Designing a minibinder for prefoldin subunit 5-like

How does a small protein hold a surface that is partly strand backbone, partly nonpolar side chains and partly charge? This site on arthropod prefoldin subunit 5-like offers all three, so a binder has hydrogen bonds to match, oily surface to cover and charged groups to accommodate. All structures and binding effects here are computed, not measured, and may be mistaken.

Target: MASKNSQQPKKVELNINDMNLYQINAIKQQLDQEIEILEKSIVDLHNAKTKFVGCYETVESFDKLPNDNQIMVPLTPSLYVPGRTVNNNEFLLDIGTGYYIERDRKSTIDYFNRKVQFLNTQMDKIVKSMQEKSAVRQSCLQRQQQLIMAQIAAQQQQQQQSSATGQPKQIPMAKS

Starting binder: MSELAEEFIEALKKAQGLSDAEVEAIKKRHRENAPLAEKGIIALAWRIGPGFYIYIEFYFDSEEHLREVIEELKSQ

Folding the sequences together gives this model.
Amino acid sequence: MASKNSQQPKKVELNINDMNLYQINAIKQQLDQEIEILEKSIVDLHNAKTKFVGCYETVESFDKLPNDNQIMVPLTPSLYVPGRTVNNNEFLLDIGTGYYIERDRKSTIDYFNRKVQFLNTQMDKIVKSMQEKSAVRQSCLQRQQQLIMAQIAAQQQQQQQSSATGQPKQIPMAKS
Amino acid sequence: MSELAEEFIEALKKAQGLSDAEVEAIKKRHRENAPLAEKGIIALAWRIGPGFYIYIEFYFDSEEHLREVIEELKSQ
């Protein structure tokens, strides 16, 4: 099984070179499961990031409005109702189980930026782990192909030997 | 007018993709912060992101206007 922080481990390649087809397939299956979990985690983190970026952009759009600015509020993409923001420098943030903190525009932007940066850092870690596991998986595929071709060649040579009645003392000569 | 305001919030549930819990939280905040609803103004904490709200006043010319908006939201 590949290590999370291995970048190009010679130890992993050595283990693969010593394995039979059954062991290689088991490792491939484990890597596929781990990669699938990491992919789902990236999707979840990306969805959360997209929501915080949307919040950030909305707060920035309020910076361009005077207090008591009248706006058309989109209740749906096709239905707008007139309204106004009551205080464009006051925002409510839910910090958990129903507790809300009022923050000004700058603090609100800082909050969303910190959340986005945290999510970016987590996604980078996951991408690096996926890259490492994918590299090991590719090495397994290459070794698997080598072993399969060696088996096929051995079967063909054995089949030719058992059915050949006259032929060639030498293996194929390669020569000119 | 305040009963219509809660009906308006319920109609927003489908249009905004809100959960039942979010709808009840918005209604609760409306009851706590609704001093002006009787003059065609519905003031509520409006959700603009996960756990992120602003105060918005919505303007309706009449109860008939508000009912029309509610019906249009329900048809969405």

The 76-residue binder pairs its second strand with the target's backbone, while its first and third helices meet target L75. Each variant is compared with the template, the best design so far, which is initially the starting binder. Edits always refer to the binder.

1. Problem: What does F8E do in the first helix? Solution: It is predicted to destabilize the complex and is dropped. Binder F8 rests against target L75, and a charged carboxylate is probably a poor partner for leucine. The variant cannot be placed reliably on the target, so its contacts are unknown.

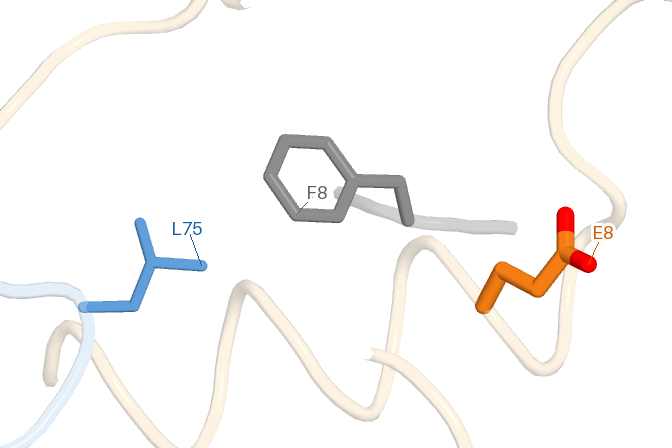
F8E is laid onto the template's pose near target L75, with the old side chain gray, the new one orange and the target residue blue. Throughout, dashed lines are the polar contacts of just the one model drawn; the text counts only contacts that most of the models share.

2. Problem: How does E57M fare in the second strand? Solution: It ranks about the same, and the template stands. Methionine keeps the backbone hydrogen bond to target R84 but loses glutamate's salt bridge to it and the packing on target R84 and V86. New contacts from binder I56 to target G83 and T85 may compensate.

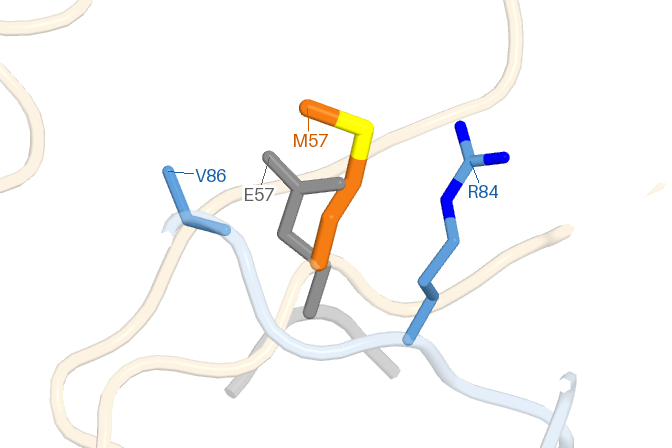
E57M is shown with target R84 and V86.

3. Problem: What follows from Y59V, farther along that strand? Solution: Predicted binding hardly changes, and Y59 stays. Valine gives up tyrosine's packing on target P82, G83 and R84 and its hydrogen bond to R84. The backbone bond to target P82 survives and may matter more than the ring.

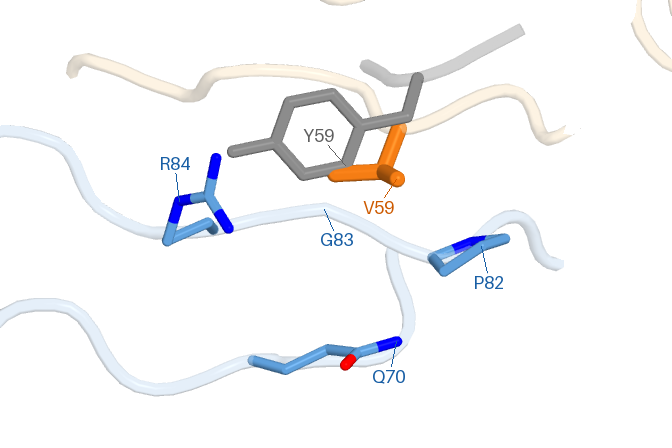
Y59V appears beside target P82, G83 and R84.

4. Problem: Does P50E, in the loop between the strands, change the ranking? Solution: Not appreciably, so it is set aside. Proline's packing against target K51 becomes a salt bridge, whose attraction may be offset by the cost of taking water away from both charges.

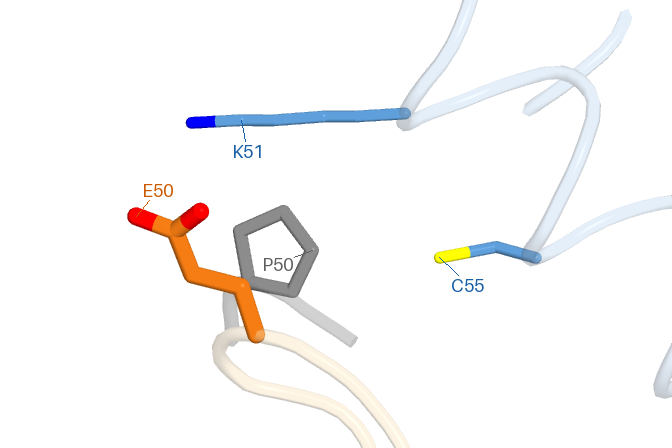
P50E is drawn with target K51 and C55.

5. Problem: What comes of I54L in the second strand? Solution: Computed binding holds level, and I54 remains. Both isomers touch target F62 and F91, suggesting that these rings accept either branching pattern.

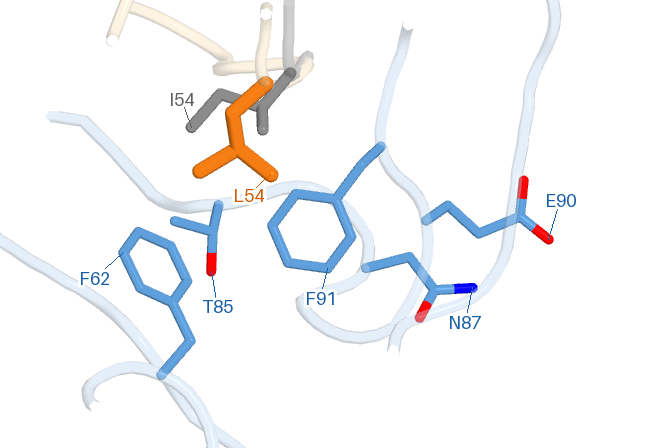
I54L is shown among target residues including F62 and F91.

6. Problem: How does F60L, just past the second strand, compare? Solution: It ranks alongside the template and is not adopted. Phenylalanine leans on target V81, whereas leucine finds no lasting partner. That contact may be minor, or balanced by a new one between binder W46 and target P74.

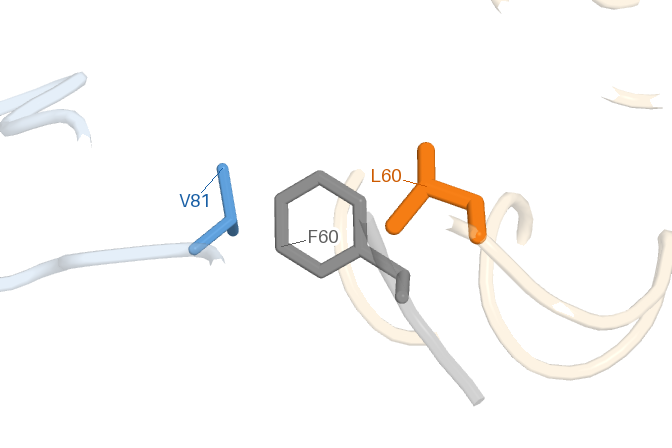
F60L appears with target V81.

7. Problem: What happens with G49R at the end of the first strand? Solution: The prediction is essentially unchanged, so glycine stays. Glycine only grazes target C55, while arginine lies against target G54 and C55. A long side chain seems to fit, but added contact brings no clear predicted benefit.

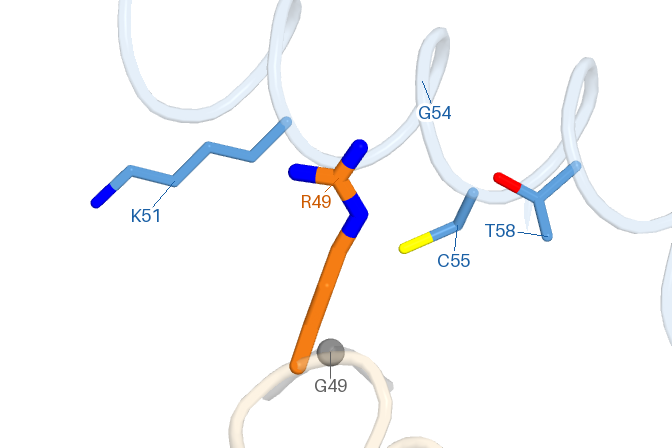
G49R is drawn near target K51, G54, C55 and T58.

8. Problem: Does Q76I matter at the binder's C terminus? Solution: It is computed to be neutral and is left out. Either side chain touches target T76, and a chain end may be too mobile to care much about polarity.

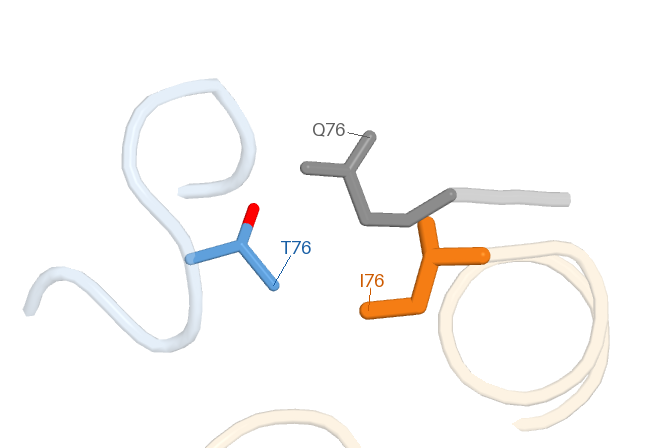
Q76I is shown beside target T76.

9. Problem: What does F52L do at the start of the second strand? Solution: Predicted binding is far stronger, and this variant becomes the template. Phenylalanine sits among target C55, V59, F91, L93, T108 and F112. Leucine keeps these partners except L93 and T108, and binder P50 now reaches target C55. The smaller, more flexible side chain may settle into this largely nonpolar pocket with less strain, though contacts alone do not explain so large a gain.

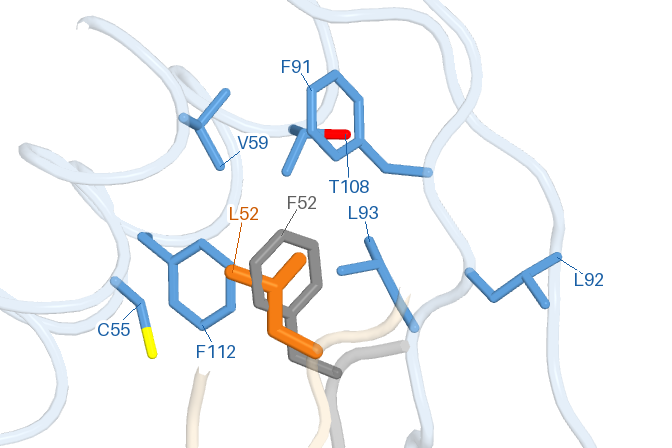
F52L appears among target residues including C55, V59, F91, L93, T108 and F112.

10. Problem: How does V69M fare in the third helix? Solution: Computed binding goes down, so valine is retained. Valine touches target V81, and methionine reaches target L79 as well. The extra contact does not explain the loss; crowding or the cost of ordering a flexible chain might.

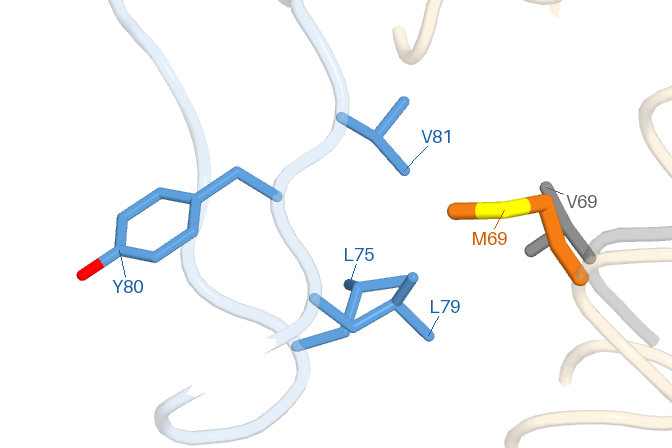
V69M is drawn with target L75, L79, Y80 and V81.

11. Problem: What is the effect of A45W in the first strand? Solution: It is predicted to stabilize the complex and joins F52L in the template. Alanine scarcely reaches target L92, while tryptophan spreads over target E90, F91, L92 and E102. The larger side chain probably covers surface that a methyl group leaves open.

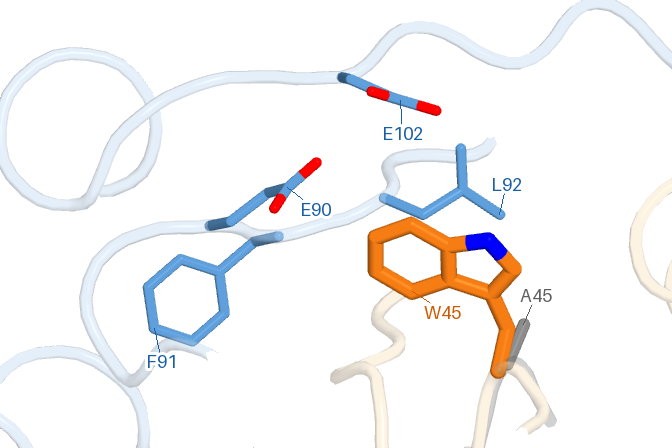
A45W is shown with target E90, F91, L92 and E102.

12. Problem: What follows when Y53F removes a hydroxyl from the second strand? Solution: The ranking barely moves, and tyrosine stays. Phenylalanine keeps the backbone hydrogen bond and packing with target L92 but loses target Y100. Among other shifts, binder R29 gains a salt bridge to target E90, which may even things out.

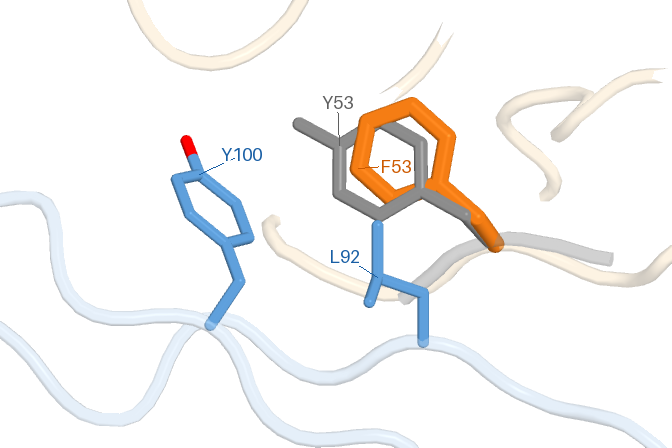
Y53F appears beside target L92 and Y100.

13. Problem: How does W45M compare, back in the first strand? Solution: Predicted binding is similar, and the template keeps W45. Methionine holds target L92 and trades target E90, F91 and E102 for Y100, while binder L12 and Q16 gain contacts with target L75. Nonpolar reach toward L92 may thus count for more than an aromatic ring.

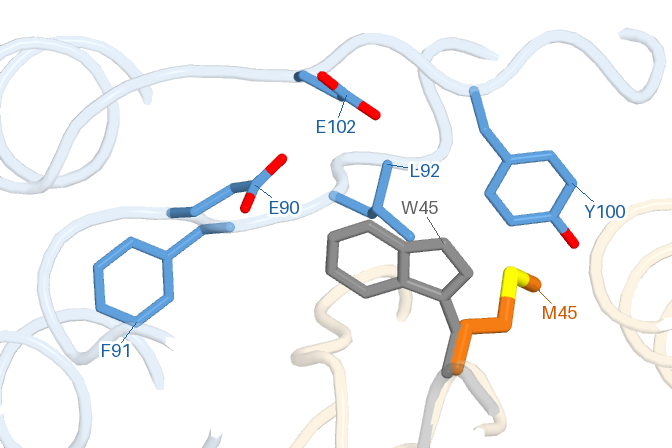
W45M is drawn with target E90, F91, L92, Y100 and E102.

14. Problem: What does Y59V do in the present template? Solution: It again ranks level and is not kept. Valine preserves the backbone bond to target P82 while shedding tyrosine's other contacts with target P82, G83 and R84, further suggesting that the ring is dispensable.

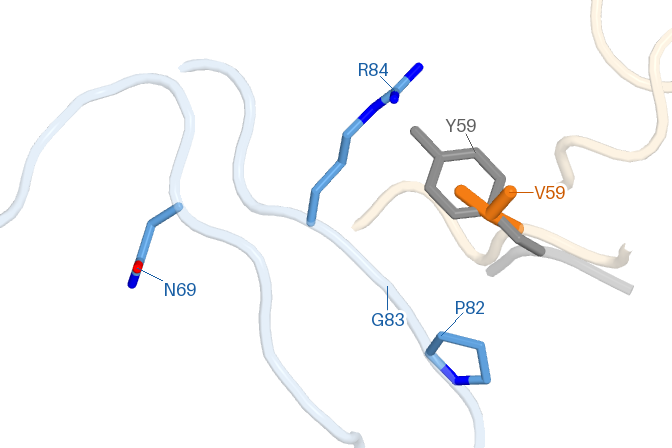
Y59V is shown near target N69, P82, G83 and R84.

15. Problem: What comes of P50Y in the loop between the strands? Solution: Computed binding stays about where it is, so proline remains. Both residues touch target K51, and tyrosine exchanges target C55 for target F52. Together with P50E, this suggests a tolerant position.

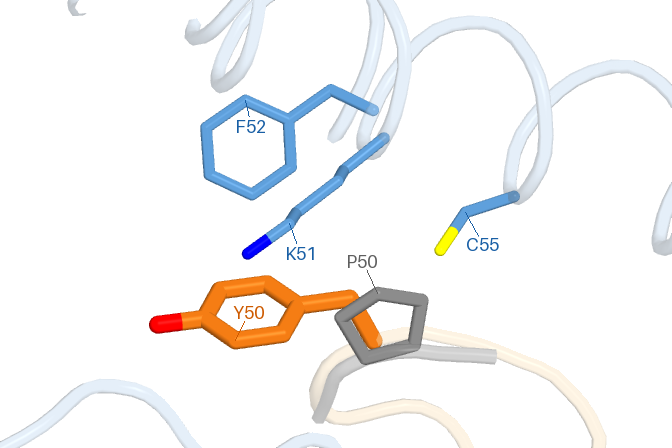
P50Y appears with target K51, F52 and C55.

16. Problem: How does E57S fare in the second strand? Solution: It is computed to be unfavorable, and glutamate stays. Serine keeps the backbone bond to target R84 but loses the salt bridge and the packing on target R84 and V86. Methionine loses these too without penalty in the earlier template, so charge alone is an unlikely explanation. Side-chain length, strand preference or the changed template may contribute.

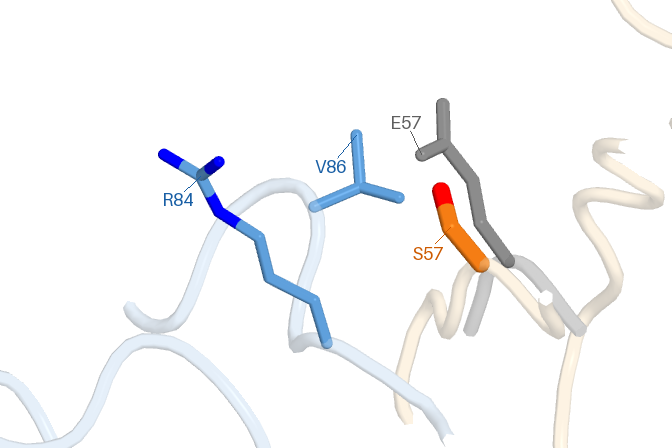
E57S is drawn beside target R84 and V86.

17. Problem: What happens with G51R, just before the second strand? Solution: The variant ranks about equal to the template, which keeps glycine. Arginine retains the backbone bond to target D94, packs against that residue and hydrogen bonds to target Y111. It also approaches the positive charge of target K115, which may cancel the additions.

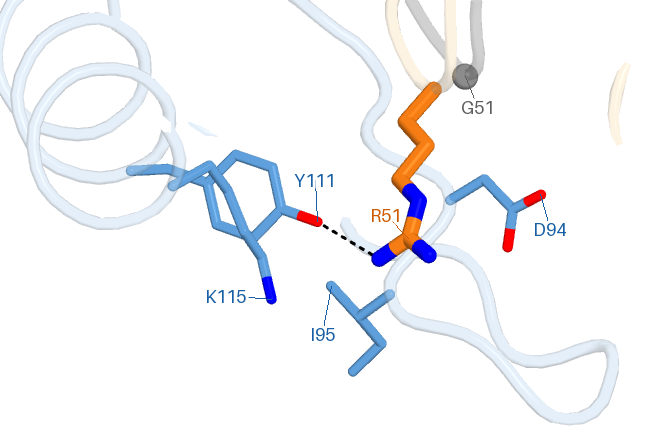
G51R is shown with target D94, I95, Y111 and K115.

18. Problem: What does Y55P do in the middle of the second strand? Solution: It ranks better and becomes the template. Like tyrosine, proline packs against target V86 and shares a backbone hydrogen bond with it, which proline can accept through its carbonyl despite lacking an amide hydrogen. It also touches target E90. Binder R29 moves its salt bridge from target E102 to E90, and binder K28 pairs with E102, although binder E32 brings a like charge close. The ring may fix the backbone in a suitable shape, but that effect cannot be separated from these shifts.

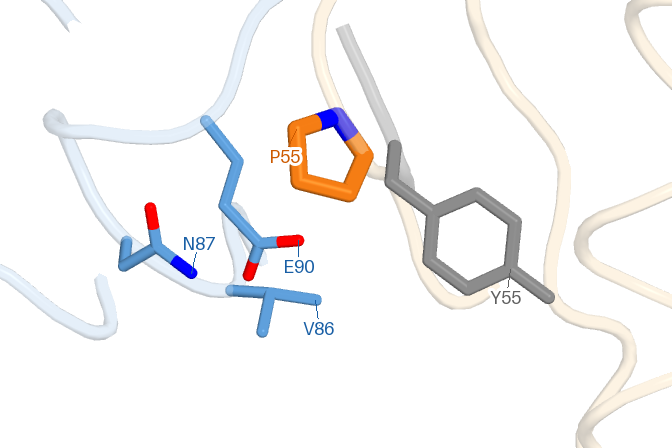
Y55P appears near target V86, N87 and E90.

The best design overall carries A45W+F52L+Y55P. It ranks far better than the start, and its interface is predicted with confidence.

Final binder: MSELAEEFIEALKKAQGLSDAEVEAIKKRHRENAPLAEKGIIALWWRIGPGLYIPIEFYFDSEEHLREVIEELKSQ

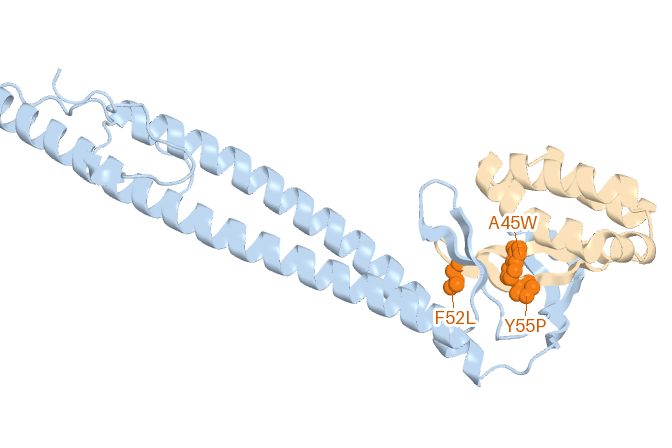
The whole final complex has the target in pale blue, the binder in pale orange and the side chains from A45W+F52L+Y55P as orange spheres.

What, then, does this target want? The predictions favor a binder whose second strand and preceding loop form backbone hydrogen bonds with target P82, R84, V86, L92 and D94. On that frame they prefer leucine to phenylalanine at binder position 52, facing target C55, V59, F91 and F112. They also favor a sizable nonpolar residue at binder position 45, tryptophan or methionine, over target L92, and proline at binder position 55 beside target V86 and E90. Binder F8 against target L75, compact V69 against target V81 and E57 against target R84 are worth keeping, although methionine is tolerated at 57 in the starting binder.

The predictions argue against glutamate at binder position 8, serine at 57 and methionine at 69, and are indifferent to the edits tried at 49, 50, 51, 53, 54, 59, 60 and 76. At this site, how a side chain fits appears to matter more to predicted binding than how many neighbors it touches.